The target was the phosphocarrier protein HPr from Clostridia: MVSKVVKVVNAEGLHMRPAGIVAKAAKDHPECEIMMKANGKDIKAKAVMQIMAAGIKKDTEVEIIVTGENEQAVLDEFVKMFEDGFGE

The starting binder was a 122-residue nanobody: EVKLVESGGGLVQPGGSLRLSCAASGFVSRIQITAWYRQTPGKQRDLVADIMRGGITDYGDSVKGRFTISRDNTKNTVYLQMNSLKPEDTAVYYCTAVTRIGPYPSDVEQSWGQGTQVTVSS

Backbone model:
């Protein structure tokens, strides 16, 4: 299990487009459990519905937690996506 | 505010079919995503299927190929067509929606229906 806290840089937060990118990326790693903690909620990164329901805004701190095979590399991938703002 | 009402549950034999309906009322134009979840006693709610505002769908692994989610915007209703039903599909099925409630896309509220029972038994 590895984790890191990132800050959302997207001006409109984790709305439908970046939420979909997170969920798709998470589904590409079926060997890992990928969780996020934000706004006092535990979020399955594979579940776009949970991400959307969390109301994650710009500057929200998100703890990304990865457990499984190659967990550090998967964590680094997700951290980079958040730091890059999902291309926005 | 969005209100969700499920219907169409019932008792069906293994291999049978049911169609669930989730009728939405209120500020339905602001719904971003609608989903079906299911729950058996003592367990957490599991995703069955979801449909995004743009029509993109997703399914839980155990129902892929057997269940289809769809939407009729003229009736503000989301459907779940359930085919090839198995005893393990027995559950209370809940409709839920995430609705935009403010000026920012991330200003949202989640609403739940009351649930409809599906029982698959010989």
């Amino acid at each position: 299990m590895v984790s890191k806290v990132v800050k959302v840089v997207n001006a409109e937060g984790l709305h439908m487009r970046p939420a979909g990118i997170v969920a798709k990326a998470a589904k590409d790693h079926p060997e890992c459990e990928i969780m996020m903690k934000a706004n006092g909620k535990d979020i399955k990164a594979k579940a776009v519905m949970q991400i959307m329901a969390a109301g994650i805004k710009k500057d929200t701190e998100v703890e990304i937690i990865v457990t499984g095979e190659n967990e550090q590399a998967v964590l680094d991938e997700f951290v980079k996506m958040f730091e890059d703002g999902f291309g926005e | 505010e969005v209100k969700l009402v499920e219907s169409g549950g019932g008792l069906v034999q293994p291999g049978g079919s049911l169609r669930l309906s989730c009728a939405a009322s209120g500020f339905v134009s602001r719904i971003q995503i609608t989903a079906w979840y299911r729950q058996t006693p003592g367990k957490q709610r599991d995703l069955v299927a979801d449909i995004m505002r743009g029509g993109i769908t997703d399914y839980g692994d155990s129902v892929k190929g057997r269940f289809t989610i769809s939407r009729d915007n003229t009736k503000n209703t989301v459907y779940l067509q359930m085919n090839s039903l198995k005893p393990e599909d027995t559950a209370v099925y809940y409709c839920t929606a995430v609705t935009r409630i403010g000026p920012y896309p991330s200003d949202v509220e989640q609403s739940w229906g009351q649930g409809t029972q599906v029982t698959v038994s010989s």

The site on HPr combined a hydrophobic helical patch (Met16, Val48, Met49, Met52 and Ala53) with more polar loops carrying Glu12, His15 and Lys57. The nanobody surrounded target Met49 with Ile33, Ala35, Tyr37, Thr96 and Val98. Its CDR2 loop lay against target Met16 and formed a salt bridge to Lys27, while CDR3 ran past Ala53 to the polar loops.

Residues are numbered sequentially along each chain, not by an antibody scheme. Both chains have a Met52, and every mutation was in the nanobody. Each design was compared with its parent, the best design up to that point. All structures and effects on binding here are a model's predictions, presumably sensible but never measured.

Val28Thr/Met52Leu/Ile56Arg ranked about level with the starting design, which remained the parent. In CDR2, leucine took over methionine's contact with target Met16, one hydrophobic side chain standing in for another. The new Arg56 only grazed target Gly20, and position 28 in CDR1 had no lasting contact with either side chain.

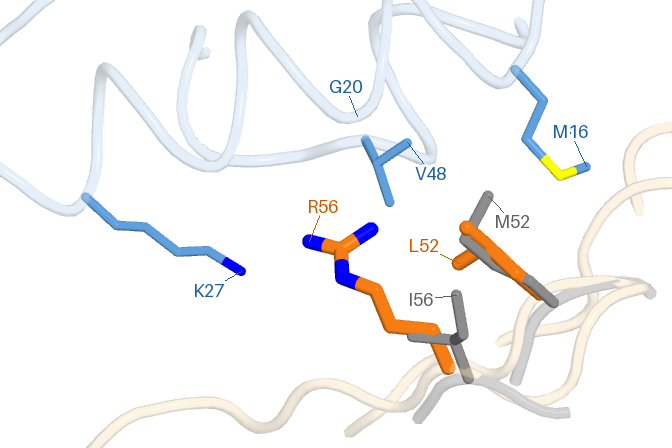
Met52Leu and Ile56Arg, with old side chains in gray, new ones in orange, and target Met16, Gly20, Lys27 and Val48 in blue. Only one of the repeated predictions is pictured each time, with dashes for its possible hydrogen bonds; the description keeps to bonds found in a majority of the models.

Met52Phe/Arg53Val/Gln110Ile left predicted binding essentially unchanged. The phenylalanine reached beyond target Met16 to Gly20 and Val48, Val53 settled against Met16, and Ile110 kept the contact with target Ala53. Elsewhere, contacts came and went, including the loss of binder Val98's hold on Ala53, so gains and losses may have cancelled.

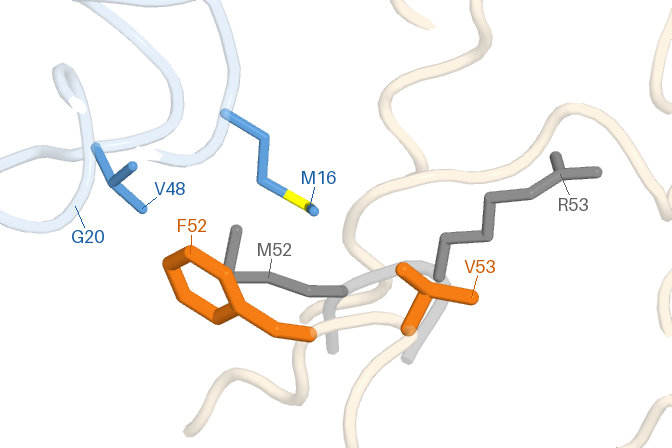
Met52Phe and Arg53Val beside target Met16, Gly20 and Val48.

Val98Trp came out far behind in the prediction. This CDR3 valine had nestled among target Met49, Met52 and Ala53, and with tryptophan there the nanobody could not be placed reliably. The likely reason is that a space suited to a small branched side chain had no room for a double ring.

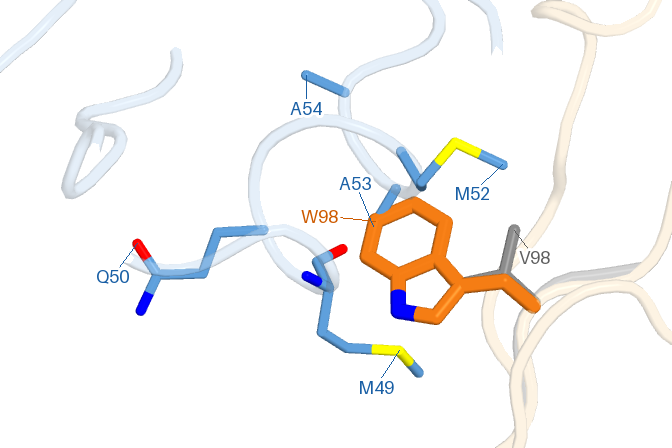
Val98Trp laid onto the parent's pose, with target Met49, Met52 and Ala53.

With Val28Thr/Met52Leu/Glu109Arg, the ranking hardly moved. Leu52 again preserved the contact with target Met16, while positions 28 and 109 had no stable partner before or after. Even a charge reversal seemed tolerable at a position that did not engage HPr.

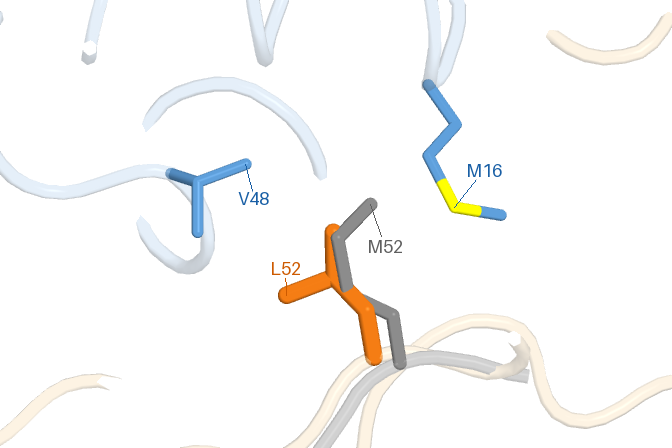
Met52Leu with target Met16 and Val48.

Gly54Asn/Tyr104His outperformed the parent in silico and was carried forward. The mutated residues' own contacts explain little: Asn54 in CDR2 just brushed target Met16, and His104 in CDR3, like the tyrosine, made no consistent contact. The benefit may have been indirect, since binder Met52 gained target Val48 and Ser106 gained a hydrogen bond to the backbone of target Ile56, although Ala35 and Thr96 eased away from Met49.

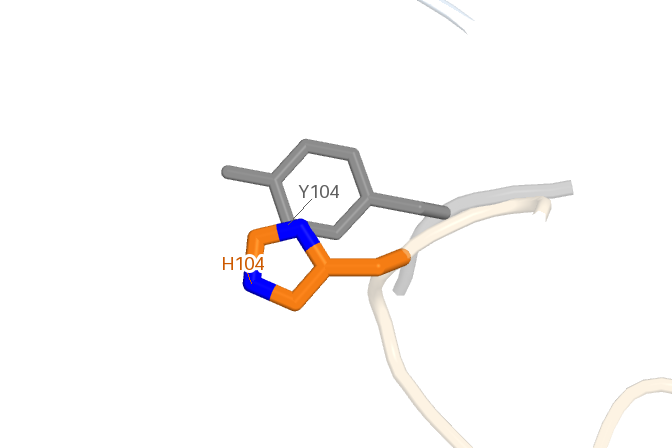
Tyr104His, with no target residue near enough to draw.

Predicted binding was much weaker for Ala35Ser/Ser106Glu/Asp107Gly. In CDR3, Ser106 had hydrogen-bonded to the backbone of target Glu12 and Ile56, whereas glutamate simply rested against Gly55 and Lys57. Gly107 gave up the salt bridge to that lysine, and position 35 stayed at the fringe of target Met49. The lost polar contacts together are a plausible cause.

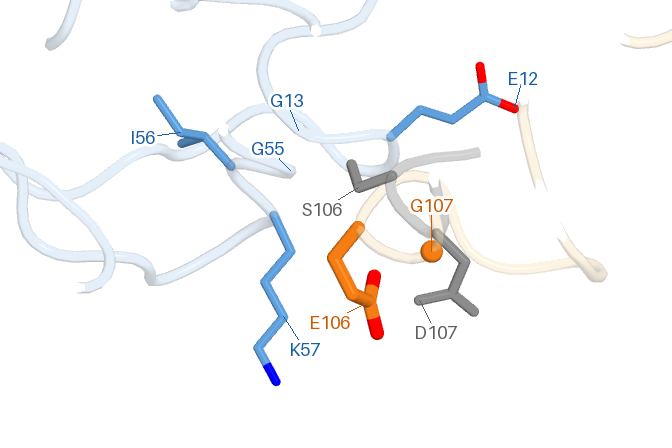
Ser106Glu and Asp107Gly near target Glu12, Gly55, Ile56 and Lys57.

Arg53Phe/Asp58Ser/Ser106Asp ranked far lower than the parent. Asp106 traded serine's hydrogen bonds for a salt bridge and a backbone hydrogen bond with target Lys57. In CDR2, however, Ser58 could not keep the salt bridge to target Lys27, and Phe53 scarcely reached Met16, where the arginine had rested. The new charge pair apparently did not cover these losses.

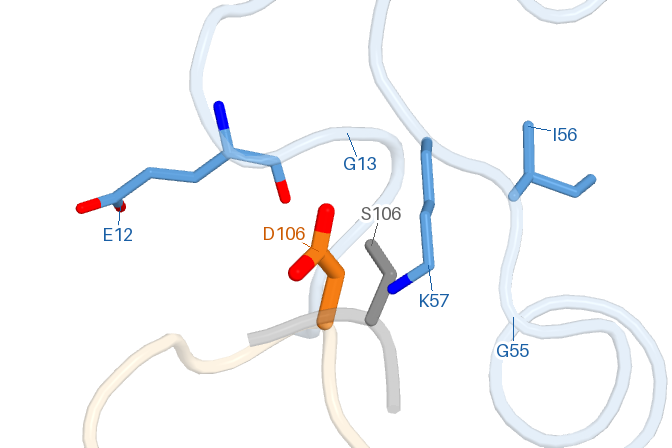
Ser106Asp among target Glu12, Gly55, Ile56 and Lys57.

Thr96Gly/Ser106Tyr/Asp107Gln came out ahead in the prediction and became the parent. Tyr106 spread across target Glu12, Gly55 and Lys57, and neighboring His104 gained a hydrogen bond to Glu12. Position 96 remained marginal to target Met49, while Ala35 regained its contact there. A broad ring lying on the loops may have outweighed serine's hydrogen bonds. Gln107 made no salt bridge to Lys57, so that interaction was dispensable in this setting.

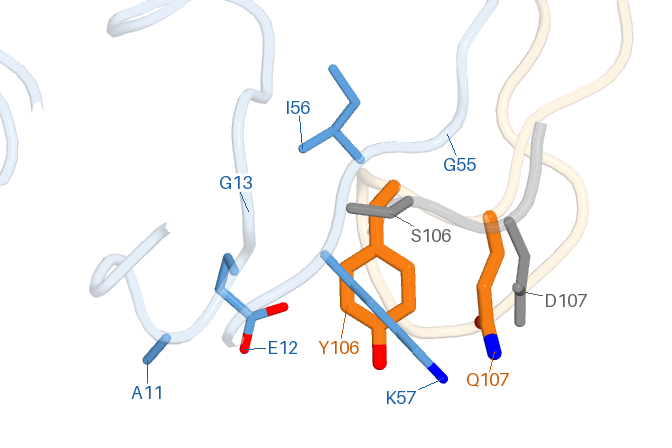
Ser106Tyr and Asp107Gln with target Glu12, Gly55 and Lys57.

Asp58Tyr/His104Tyr underperformed by a wide margin in silico. Tyr58 still touched target Lys27 but had no negative charge to pair with it. Restoring tyrosine at 104 removed the hydrogen bond to target Glu12, and binder Tyr106 and Ile33 lost contact with target Glu12 and Met52, respectively. Either mutation could have been responsible.

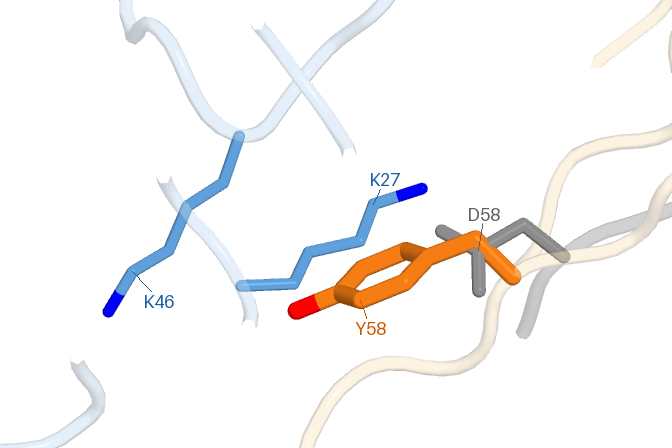
Asp58Tyr beside target Lys27 and Lys46.

Asn54Ile/His104Asn/Tyr106Lys ranked much lower, and the model found no convincing arrangement for the complex. In the parent, Asn54 had leaned on target Met16, His104 had bonded to Glu12, and Tyr106 had covered the adjoining loops. A lysine close to target Lys57 could be repelled, though that remains a guess.

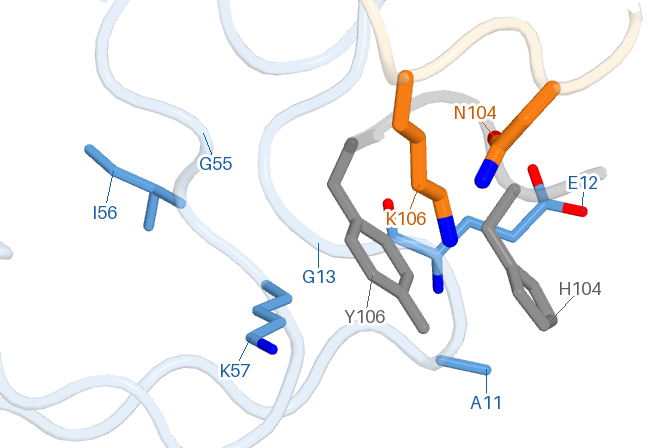
Tyr106Lys and His104Asn near target Glu12, Gly55 and Lys57.

For Ile33Tyr/Ala97Trp/Tyr106Lys, predicted binding was far weaker, with no dependable pose to inspect. Ile33 in CDR1 had fitted against target Val48, Met49 and Met52, and Ala97 had sat at the edge of Met49. Large aromatics may have crowded this patch, but the design also lacked the ring at 106.

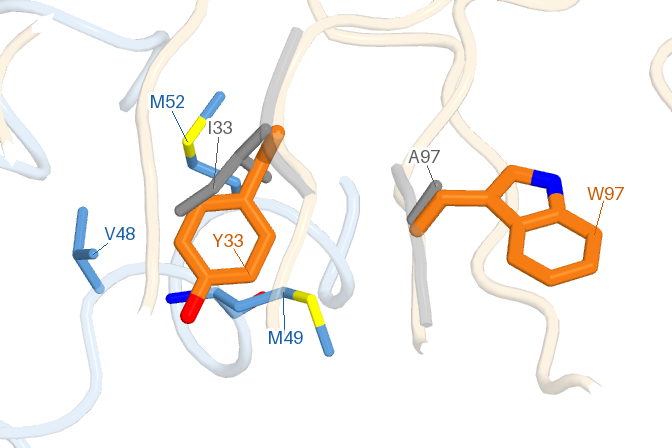
Ile33Tyr and Ala97Trp laid onto the parent's pose, with target Val48, Met49 and Met52.

Met52Asp/Arg53Trp/Tyr106Arg fell far behind in the prediction, and its placement on HPr was uncertain. Binder Met52 and Arg53 had both lain against target Met16, an unpromising neighbor for a charged aspartate. Arginine at 106 also replaced the tyrosine beside target Lys57 with a like charge, so several explanations were open.

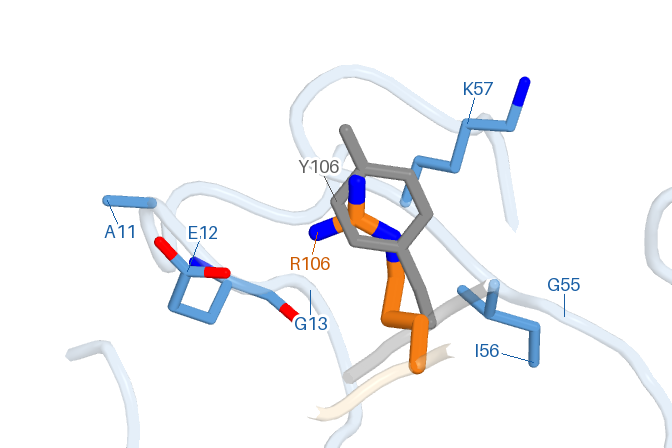
Tyr106Arg with target Glu12, Gly55 and Lys57.

Tyr106Asn alone ranked far below the parent. Asparagine hydrogen-bonded to the backbone of target Glu12 and still met Lys57, but it lost the ring's packing across Glu12 and Gly55. Farther away, binder Ala35 and Tyr37 slipped off target Met49. This isolated change suggests that tyrosine's broad surface was worth more here than a hydrogen bond from a small side chain.

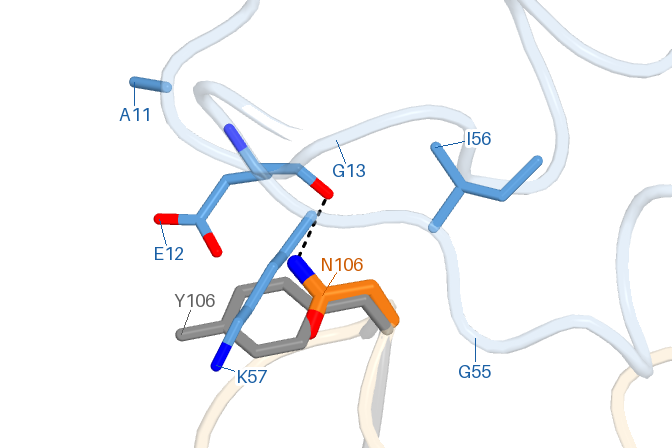
Tyr106Asn beside target Glu12, Gly55 and Lys57.

Asp50Ser/Gly96Arg sharply weakened predicted binding. Serine at 50 in CDR2 only skimmed target Val48, as aspartate had. Arg96 reached target Met49, but the framework residues Tyr37 and Trp112 lost that methionine, and Gln32 lost target Met52. The long, charged arginine may have made its contact by displacing better ones.

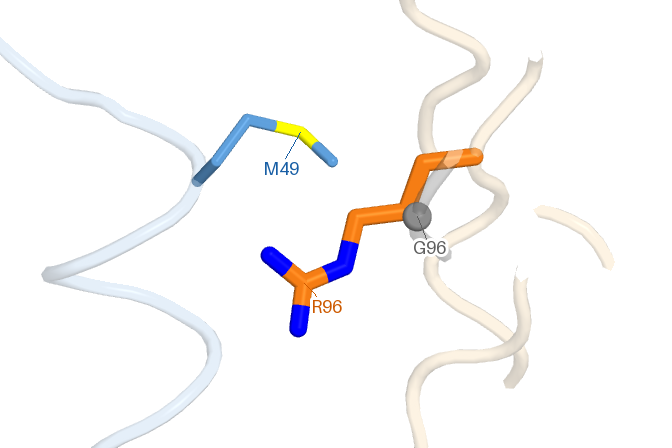
Gly96Arg next to target Met49.

Asp50Tyr underperformed heavily in silico. The tyrosine made fuller contact with target Val48 than aspartate had, and binder Gln110 picked up Met49, so the contacts do not explain the result. Touching more of the target did not guarantee a higher rank.

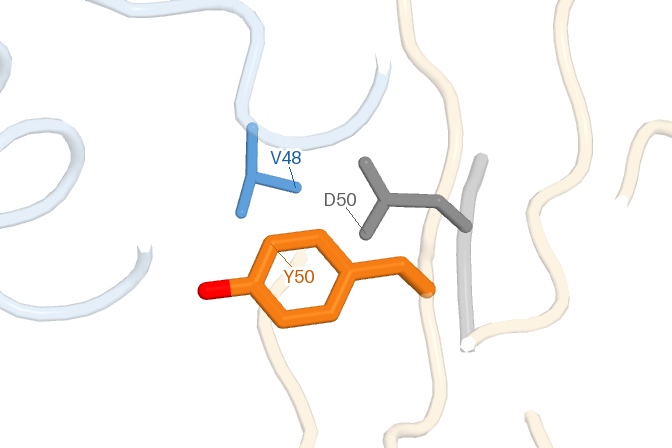
Asp50Tyr next to target Val48.

Pro105Gln strengthened predicted binding, and this design became the parent. Proline had rested against target Glu12 and His15. Glutamine kept that packing and added a hydrogen bond to His15 and a backbone hydrogen bond to Glu12. Unlike proline, it offers a backbone NH and a polar side chain, which probably suited this polar loop.

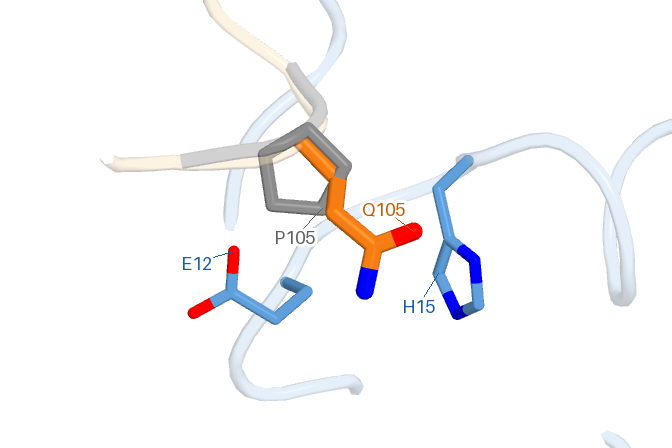
Pro105Gln with target Glu12 and His15.

Asn54Ile/Val98Tyr/Tyr106Lys came out far behind the new parent in the prediction and yielded no trustworthy pose. The replaced residues had touched target Met16, the patch around Met49, and the Glu12 and Lys57 loops, respectively. The result echoed the single mutations that enlarged Val98 or removed Tyr106, though it could not separate their effects.

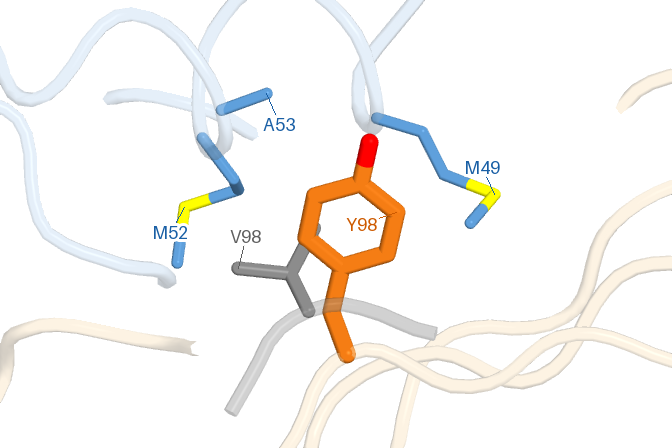
Val98Tyr among target Met49, Met52 and Ala53.

Val98Tyr/Gln105Leu/Val108Ile ranked much lower. Tyr98 retained target Met49 and Ala53 but lost target Met52, which Ile108 now touched in place of Ala53. Leu105 kept the backbone hydrogen bond to target Glu12, but its nonpolar side chain could not bond to His15. Both the rearranged packing and the missing bond may have contributed.

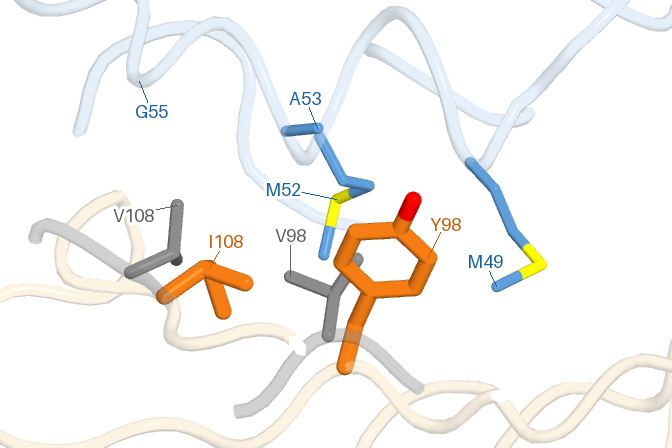
Val98Tyr and Val108Ile with target Met49, Met52, Ala53 and Gly55.

Gln32Trp/Met52Leu/His104Lys underperformed the parent in silico. Trp32 added a contact with target His15, and Lys104 replaced the hydrogen bond to Glu12 with a salt bridge. Against that, Leu52 lost target Met16 this time, and binder Ala35 and Tyr37 came away from Met49. Gains at the polar loop may have come at the expense of the hydrophobic patch.

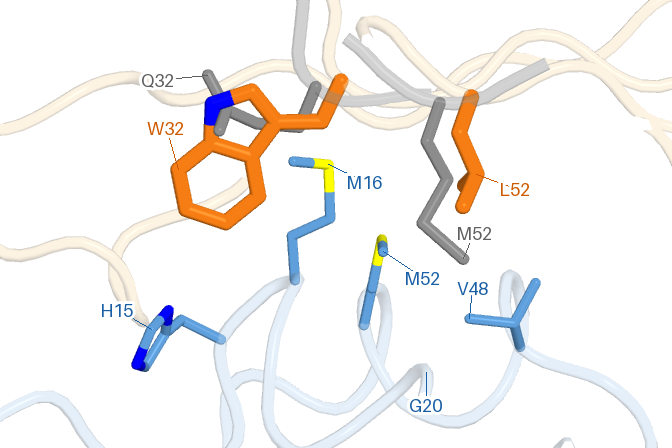
Gln32Trp and Met52Leu near target His15, Met16, Val48 and Met52.

The best design overall was the one that introduced Pro105Gln. It carried Gly54Asn/Thr96Gly/Tyr104His/Pro105Gln/Ser106Tyr/Asp107Gln, ranked far above the start, and had a confidently predicted interface.

Its sequence was: EVKLVESGGGLVQPGGSLRLSCAASGFVSRIQITAWYRQTPGKQRDLVADIMRNGITDYGDSVKGRFTISRDNTKNTVYLQMNSLKPEDTAVYYCGAVTRIGPHQYQVEQSWGQGTQVTVSS

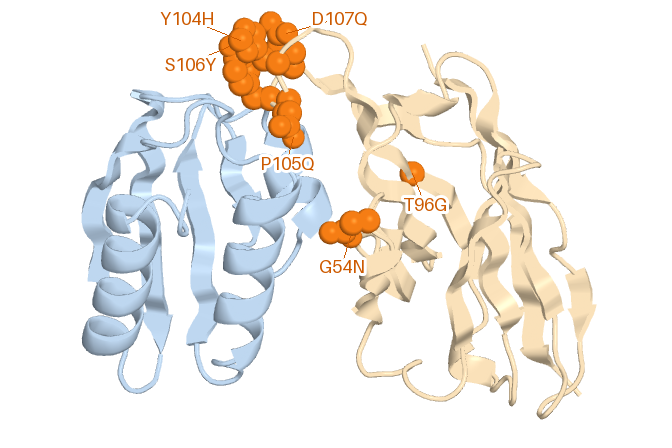
The final complex, with HPr in pale blue, the nanobody in pale orange, and side chains that differ from the start as orange spheres.

On HPr's hydrophobic patch, the predictions favor compact nonpolar side chains at the center. Binder Ile33 and Val98 met target Met49 and Met52, with Ala35, Tyr37 and Trp112 also enclosing Met49 and Val108 and Gln110 covering Ala53. In CDR2, they favor a hydrophobic residue at 52 facing target Met16, where several shapes were tolerated in the starting background. They probably also favor Asp58 opposite target Lys27, although it was never changed alone.

Along the polar loops, the predictions favor hydrogen-bonding side chains followed by an aromatic ring: His104 for target Glu12, Gln105 for Glu12 and His15, and Tyr106 lying across Glu12 and Lys57. Single mutations support the choices at 105 and 106 most directly. The changes to avoid are large aromatics at 98, tyrosine at 50 and loss of the ring at 106, along with, less certainly, bulky residues at 33, 96 or 97 that could disturb the fit around target Met49.